Swaps in an antibody Fv against a DUF1398 protein

The binder covered a largely helical surface, with adjoining loops, on a DUF1398 domain-containing protein from Hyphomicrobiales. Nonpolar patches lay there among charged side chains.

Target sequence: MNTATIAECMTASFADTPFPLVVQKLAGAGVVSYRTDLMALRNTYYDGGSESFDERVPLADAPAIAATFDAGGVAETVKAIQRREIGYAEFLRRIMAAGCASYEVFFGGRKAVYVGRDGNAYVEPFPAAKT

Starting Fv: VH: QVQLQQSGAELMNPGASVKISCKSTGYSKKPFLAEWVKQRPGHGLEWMGEIALSFDIANHNEKFKGKAIFTADASSNTAYMELSSLTSEDSAVYYCARQLGFEIPILAYWGQGTLVTVSA VL: DVLMTQTPLSLPVSLGDQASISCRSSQTLRKSGKNVRLEWYLQKPGQSPKLLIYKESNRASGVPDRVSGSGSGTDFTLKISRVEAEDLGVYYCFQNSFSPATFGGGTKLEIK

Computed backbone of the complex, before any changes:
């Protein structure tokens, strides 16, 4: 994996680069999926083999993660960032406040999966070209 | 130098469907989104939505959800837009465009436009 | 959706005149710590739109310095210091600070 490109994508995400561009650039760097651990504020990126790369999520003043997972709160936060009403830092704060402990983005599966401390989950398909 | 080549003009019956292509040629090292813009006579320009060529990630203007379907073929560097249930309101020139830059995408490259005419 | 209102609808000029085109957004395009995604396009008859200005005031490659843009969150202006024949056509403002991205209604710059 091209780790310099992965680091550029983290910077770009916090500069609110559109998600589809970030996904394409990460894929070009060799990434097939990644996990954001909001308890540790770390991302782990995976290639199609056995390689992984960790980097810090640079979120200042991160809120506590609520004990109960609020799937509705996560879904509303996804809508807000898709409308560009909020940026990526605020997106992370809101899903943490809604009880999200981690999420994973699967490029081949075209979805993100948000998981709470209690194991409850919300599946966000990528905004689809088809209905 | 990036160029966008669109498919030719279409004369369509009401209720039919049409598929417009947009092929990006020229050297490009950066990922891009294919953007779609409608221009009806007397109505100016409307942003319809966008699609990534890989993973089929699309964002629609809600106004066009259900009217327009975006697809792409990354291997041929081609984006598509399909319009369904055509009416006279769909008679327009349709442009594809692509952005310049990664952090702040702008519509720097435009196709020549595709005229769709829906007969009365 | 963010409504972009352009004035005037038509701007008749003589060659060599100064021209000024206004665009107003229904809400501020300035977000804390972010660039304003406000662009201007020129469309000549029978042609595709061409990018002139991005981020309110930055000229695209090949755009002459007689063309300038400015703005203040909700009010944006395109100015042409000395109109030439190649400047004639329809000017559109465009915002991509909020989704969906939206165009203004257009301003036709034409000879008196």
């Amino acid at each position: 994996m091209n780790t310099a490109t992965i680091a550029e994508c983290m910077t770009a995400s916090f500069a609110d680069t559109p998600f589809p561009l970030v996904v394409q650039k990460l894929a070009g760097a060799g990434v097939v999926s990644y996990r954001t651990d909001l308890m540790a504020l770390r991302n782990t990126y995976y290639d199609g083999g056995s390689e992984s790369f960790d980097e810090r999520v640079p979120l200042a003043d991160a809120p506590a993660i609520a004990a109960t997972f609020d799937a509705g709160g996560v879904a509303e936060t996804v809508k807000a960032i898709q409308r560009r009403e909020i940026g990526y830092a605020e997106f992370l704060r809101r899903i943490m406040a809604a009880g999200c402990a981690s999420y994973e983005v699967f490029f081949g599966g075209r979805k993100a999966v948000y998981v709470g401390r209690d194991g409850n989950a919300y599946v966000e398909p990528f905004p689809a070209a088809k209905t | 130098q990036v160029q966008l080549q669109q498919s030719g003009a279409e004369l369509m019956n009401p209720g039919a469907s049409v598929k417009i292509s947009c092929k990006s040629t020229g050297y490009s090292k950066k990922p891009f989104l294919a953007e779609w813009v409608k221009q009806r006579p007397g109505h100016g320009l409307e942003w319809m939505g966008e699609i990534a060529l890989s993973f089929d990630i699309a964002n629609h203007n809600e106004k066009f959800k259900g009217k327009a379907i975006f697809t792409a073929d990354a291997s041929s560097n081609t984006a598509y837009m399909e319009l369904s249930s055509l009416t006279s309101e769909d008679s327009a020139v349709y442009y594809c465009a692509r952005q310049l830059g990664f952090e702040i995408p702008i519509l720097a490259y435009w196709g020549q436009g595709t005229l769709v005419t829906v007969s009365a | 959706d963010v409504l972009m209102t352009q004035t005037p609808l038509s701007l008749p000029v003589s060659l060599g005149d100064q021209a000024s085109i206004s665009c107003r957004s229904s809400q501020t395009l300035r977000k804390s710590g972010k660039n304003v995604r406000l662009e201007w396009y020129l469309q000549k008859p029978g042609q595709s739109p061409k990018l002139l200005i991005y981020k309110e005031s930055n000229r695209a490659s090949g755009v002459p310095d007689r063309v300038s843009g400015s703005g203040s969150g909700t009010d944006f202006t395109l100015k042409i210091s000395r109109v030439e024949a190649e400047d004639l056509g329809v000017y559109y403002c465009f915002q991509n600070s909020f989704s969906p991205a939206t165009f203004g209604g257009g301003t036709k710059l034409e000879i008196k």

All structures and binding outcomes here came from computation, not experiment. H: and L: mark the binder's heavy and light chains, each numbered sequentially, and unprefixed residues are the target's. The baseline was the best design so far, initially the starting Fv.

The first variant was L:N96W/L:S97D, in CDR-L3, where L:Asn96 had hydrogen-bonded to Arg84 and L:Ser97 had grazed it. Predicted binding was weaker than the baseline's. The tryptophan reached Pro18 but kept only the backbone bond to Arg84, and CDR-L1 bonds shifted. Bulk may have suited this polar spot poorly.

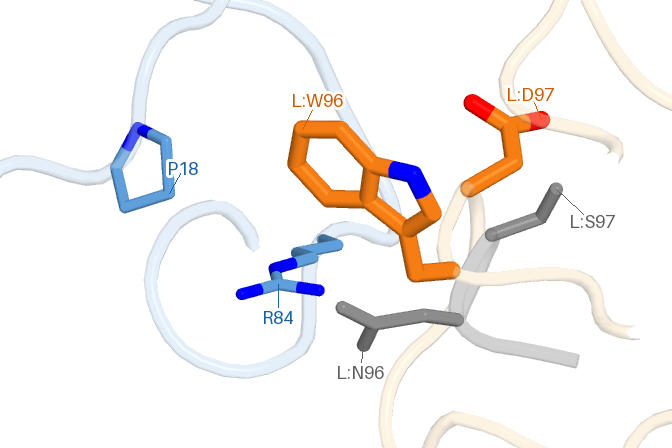
L:N96W/L:S97D near Pro18 and Arg84, with old side chains gray, new ones orange and target residues blue. Each close-up shows one of several predicted models, with close polar atoms joined by dashes; a bond that most other predictions lack is treated as absent in the text.

In H:A58V/L:S32E/L:G33S/L:S99L, H:Ala58 had paired backbones with Pro127, and L:Ser99 with Arg83. The CDR-L1 residues L:Ser32 and L:Gly33 had lacked steady contacts. Of variant and baseline, the variant was the better predicted binder, and it became the baseline. Both pairings survived, H:Val58 added Ala128, L:Glu32 formed a salt bridge with Arg93, and L:Ser33 bonded to Asp16. H:Glu50 also bridged to Arg84. Engaging idle positions plausibly helped, though no swap was isolated.

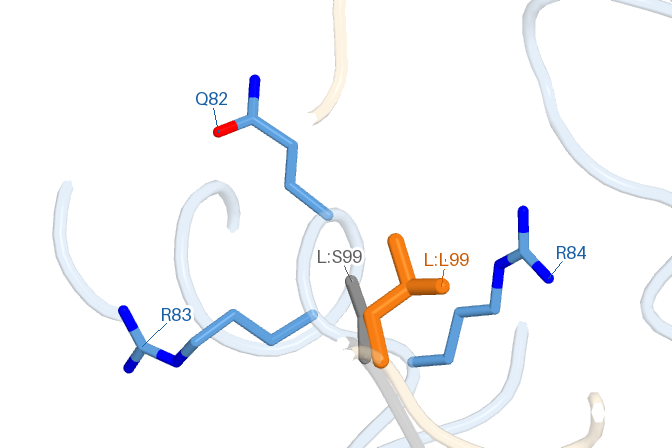
L:S99L beside Gln82, Arg83 and Arg84.

H:I57Y/L:L99F replaced H:Ile57, nestled against Phe19, Pro20, Phe126 and Pro127, and L:Leu99, lying on Arg83 and Arg84. This variant was expected to bind less avidly than the baseline. The rings kept the same partners, but H:Asp56 lost its salt bridge to Arg110, perhaps displaced by its larger neighbor.

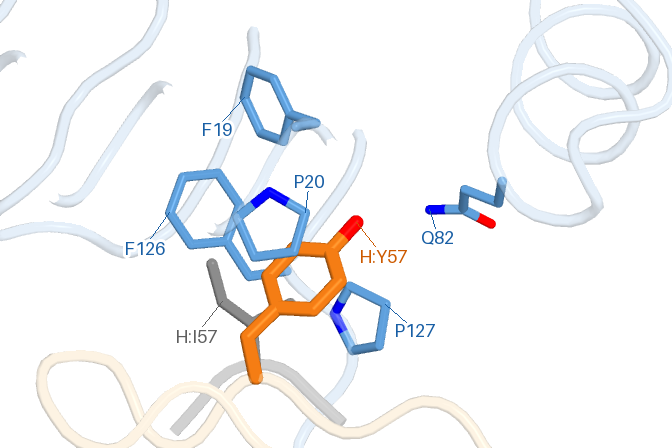
H:I57Y among Phe19, Pro20, Phe126 and Pro127.

H:S54L/H:F102L changed H:Ser54, which sat against Gln24, and CDR-H3's H:Phe102, which covered Cys9, Ala12, Thr17, Leu21, Val22 and Lys25. In the modelled complex it bound more favorably than the baseline, and both swaps were kept. H:Leu54 preserved the backbone bond to Gln24. H:Leu102 gave up Val22 but reached Glu8 and bonded through its backbone to Thr17. Leucine may have fitted between these helices better than a rigid ring.

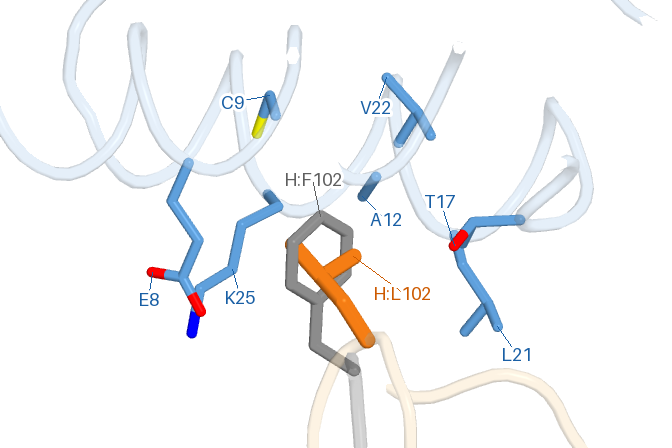
H:F102L with Glu8, Ala12, Thr17, Leu21 and Lys25.

Next came H:F32L/H:L53V/H:F55Y/L:F98Y. H:Phe32 and H:Leu53 had made backbone bonds to Gln24, H:Phe55 had rested on Val23, Ala27, Phe107, Arg110 and Phe126, and L:Phe98 on Glu85. The variant seemed, by prediction, to bind less strongly than the baseline. Those Gln24 bonds disappeared, and H:Tyr55 left Val23, Ala27 and Phe126, possibly because its hydroxyl suited that nonpolar patch poorly.

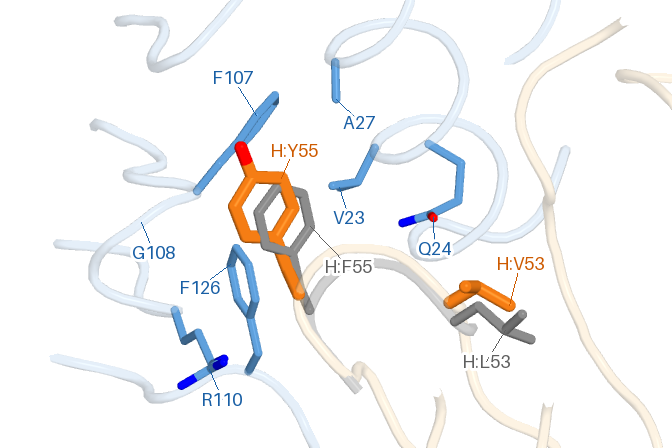
H:F55Y/H:L53V around Val23, Gln24, Ala27 and Phe107.

H:L54F/H:V58I enlarged the CDR-H2 residues lying on Gln24 and on Pro127 through Ala129. Computed binding fell below the baseline's. Both kept their contacts and H:Phe54 added Ala27, while H:Gln99 left Leu21 and L:Arg37 lost a bond to Ala15. The local contacts did not explain the decline.

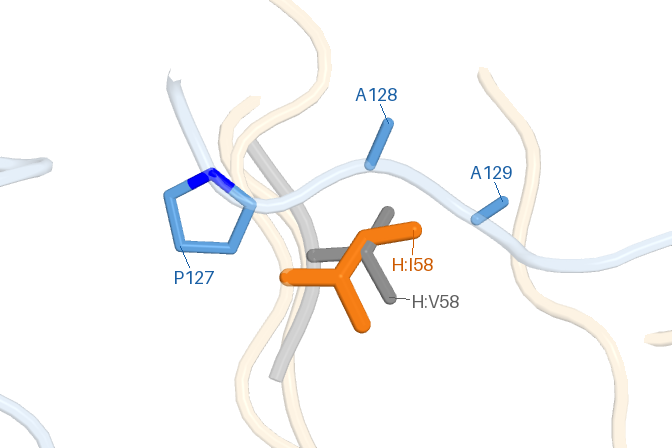
H:V58I along Pro127, Ala128 and Ala129.

H:F32W/H:L102Q/L:R37K/L:L99I altered the residues bonded to Gln24, Thr17, Ala15 and Arg83, respectively. Of the two designs, the baseline was by far the better predicted binder. H:Gln102 held no steady contact, whereas H:Trp32 and L:Ile99 kept their bonds and L:Lys37 bonded to the Asp16 backbone. Losing leucine's nonpolar packing around Ala12 and Leu21 was the likeliest cost.

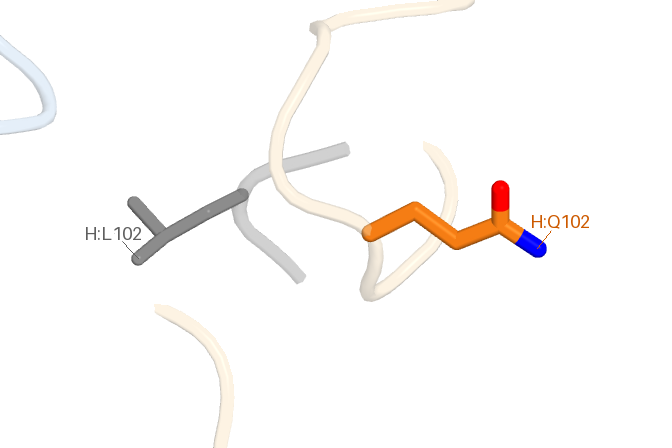
H:L102Q, with the old binder laid onto the new pose and no target residue near enough to draw.

In H:L33K/H:L54F/L:L99R, the outgoing leucines had touched Leu21, Gln24, and Arg83 with Arg84, respectively. The variant was expected to bind far less avidly than the baseline. L:Arg99 bonded to the Gln82 backbone but brought positive charge beside Arg84, which lost its bridge to H:Glu50. H:Lys33 put charge against nonpolar Leu21, and positions H:53 and H:54 lost their Gln24 bonds. Misplaced charge probably contributed.

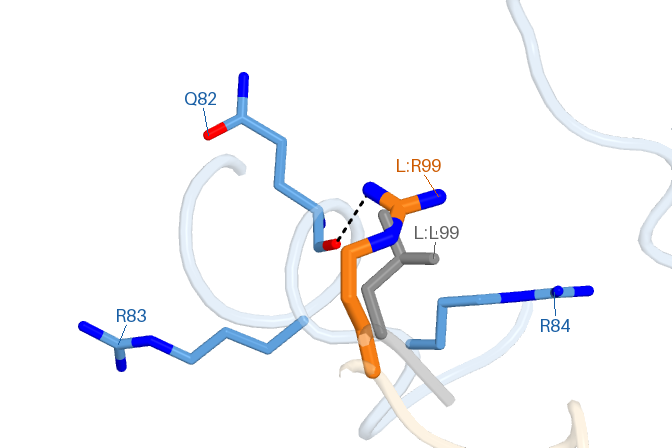
L:L99R beside Gln82, Arg83 and Arg84.

H:P31D/H:Q99D/H:L102F/L:S33N followed. H:Pro31 had grazed Gln24, H:Gln99 had touched Leu21, H:Leu102 had lain between the helices, and L:Ser33 had bonded to Asp16. The modelled variant bound less favorably than the baseline. Both aspartates formed salt bridges with Lys25 and L:Asn33 kept its bond, but H:Phe102 lost the Thr17 bond. The restored ring, or the cost of stripping water from the acids, may have outweighed the bridges.

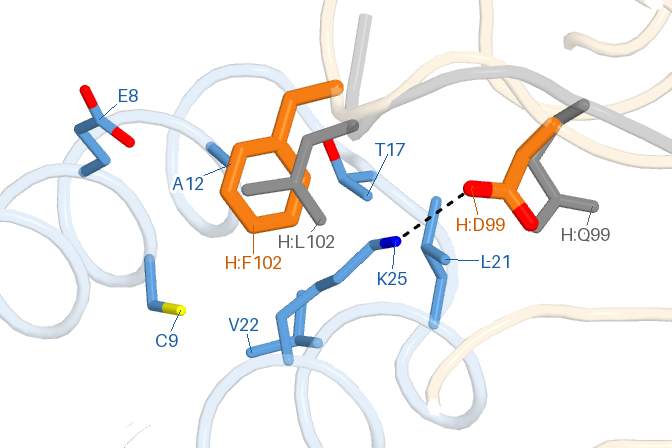
H:L102F/H:Q99D near Ala12, Thr17, Leu21 and Lys25.

H:F32Y/H:L102F/L:E32S changed the residues bonded to Gln24, Thr17 and Arg93, respectively. The prediction suggested weaker binding than the baseline's. H:Tyr32 kept its bond, but L:Ser32 made no steady contact, and H:Phe102 lost Glu8, Cys9 and the Thr17 bond. Either reversal could have been responsible.

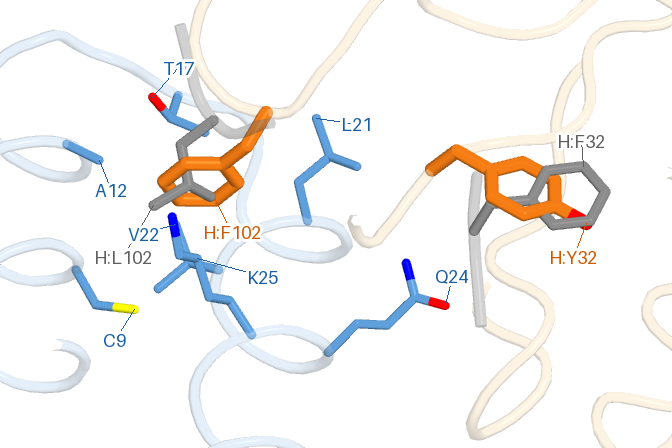
H:L102F/H:F32Y near Ala12, Leu21, Gln24 and Lys25.

Before H:D56E/L:R37F/L:F98K, H:Asp56 had only skimmed Arg110 and Pro127 through Ala129, L:Arg37 had contacted Ala15 and Asp16, and L:Phe98 had lain on Glu85. Predicted binding was stronger than the baseline's, and all these swaps were carried forward. H:Glu56 formed a salt bridge with Arg110, L:Phe37 rested on Asp16, and L:Lys98 merely brushed Arg83 and Arg84. Glutamate's longer reach offered a plausible, unisolated explanation.

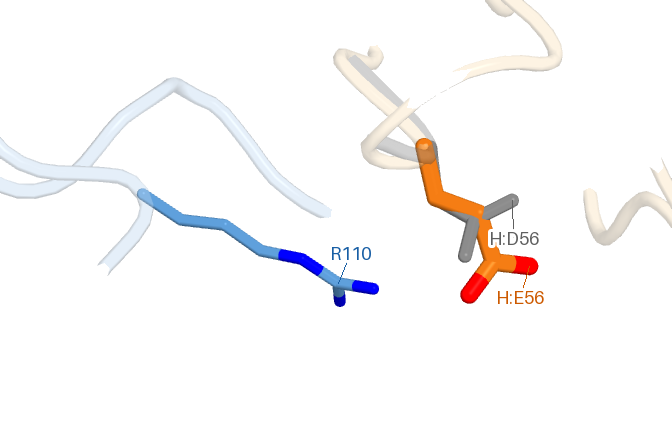
H:D56E with Arg110.

H:L53F/H:F55E replaced H:Leu53, backbone-bonded to Gln24, and H:Phe55, seated on Val23, Ala27, Phe107 and Phe126. Between variant and baseline, the prediction favored the baseline by a wide margin. H:Phe53 lost the bond, and H:Glu55 kept only Val23 from that patch, though its backbone bonded to Arg110. An acid was probably a poor substitute for the ring on so greasy a surface.

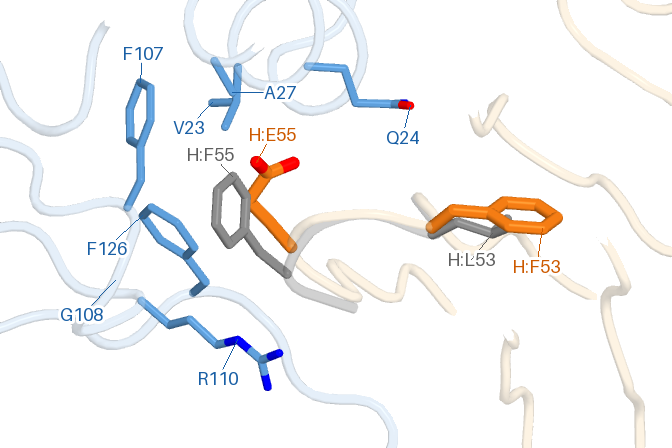
H:F55E/H:L53F around Val23, Gln24, Phe107 and Phe126.

In H:P31E/H:F32Y/H:Q99L, the old CDR-H1 pair had grazed Gln24 and H:Gln99 had leaned on Leu21. The variant was expected to bind about as well as the baseline, which stayed. H:Glu31 bridged to Lys25 and H:Tyr32 bonded to Gln24, but H:Leu99 loosened from Leu21 and L:Asn96 lost its Arg84 bond. Gains and losses may have cancelled.

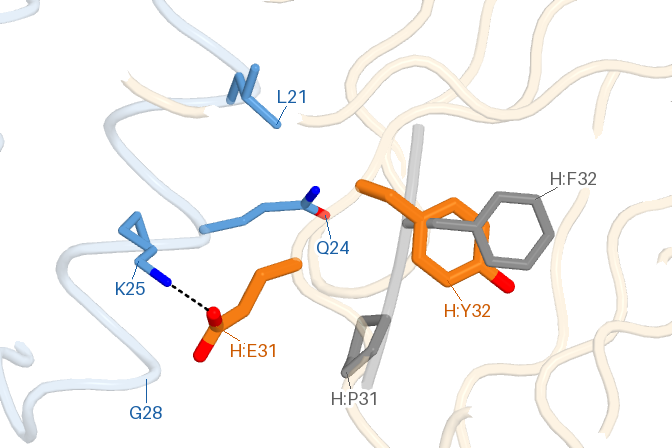
H:P31E/H:F32Y near Gln24 and Lys25, with the old binder laid onto the new pose.

H:L33F/H:L53F/L:N35E changed H:Leu33 on Leu21, H:Leu53 at Gln24, and L:Asn35, bonded to the Ala15 backbone. In the model it bound far less favorably than the baseline. H:Phe33 added Pro20 and H:Phe53 kept its bond, but L:Glu35 lost its own and H:Ala52 left Gln24. The rings may have crowded the helix, and glutamate could not replace asparagine as a hydrogen-bond donor.

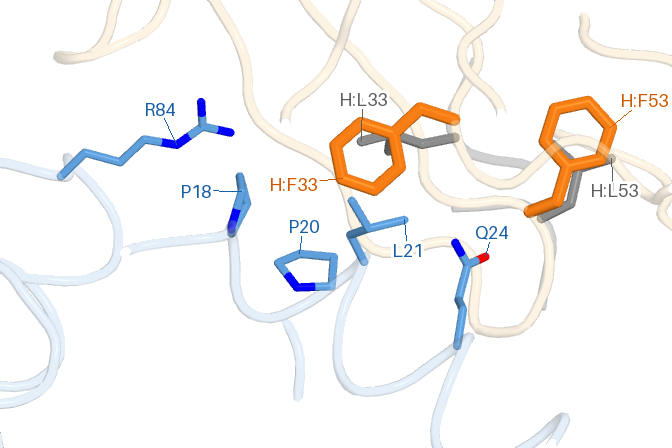
H:L33F/H:L53F near Pro20, Leu21 and Gln24.

The best design overall carried H:S54L/H:D56E/H:A58V/H:F102L and L:S32E/L:G33S/L:R37F/L:F98K/L:S99L. Its modelled interface was confident, and its predicted binding far exceeded the starting Fv's.

Final Fv: VH: QVQLQQSGAELMNPGASVKISCKSTGYSKKPFLAEWVKQRPGHGLEWMGEIALLFEIVNHNEKFKGKAIFTADASSNTAYMELSSLTSEDSAVYYCARQLGLEIPILAYWGQGTLVTVSA VL: DVLMTQTPLSLPVSLGDQASISCRSSQTLRKESKNVFLEWYLQKPGQSPKLLIYKESNRASGVPDRVSGSGSGTDFTLKISRVEAEDLGVYYCFQNSKLPATFGGGTKLEIK

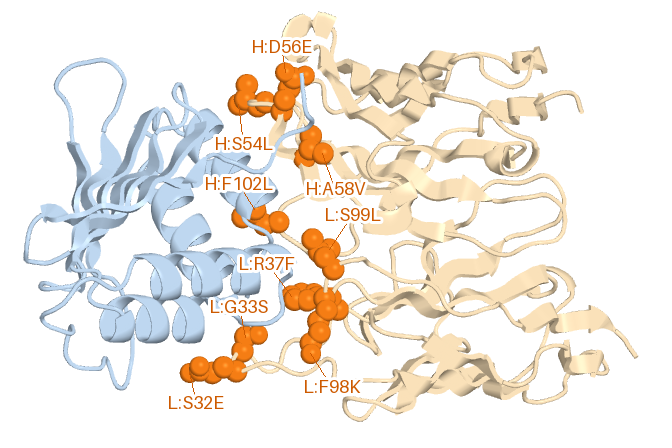
The final complex, with the target pale blue, the binder pale orange and side chains that differ from the start as orange spheres.

Since swaps always came in groups, preferences at single positions remained inferences. The predictions favored a nonpolar core: phenylalanine at H:55 and isoleucine at H:57 over Val23 and Phe126, and leucines at H:33 and H:102 against Leu21. They favored leucines at H:53 and H:54, whose backbones held Gln24, valine at H:58 pairing with Pro127, and leucine at L:99 pairing with Arg83. Around that core they favored glutamates at H:50, H:56 and L:32, facing Arg84, Arg110 and Arg93, and small hydrogen-bonding side chains at L:33, L:35 and L:96. They disfavored polar or charged replacements in the core, larger rings in place of the aliphatic residues, and arginine at L:99 beside Arg84. Variants adding salt bridges to Lys25 brought no predicted gain.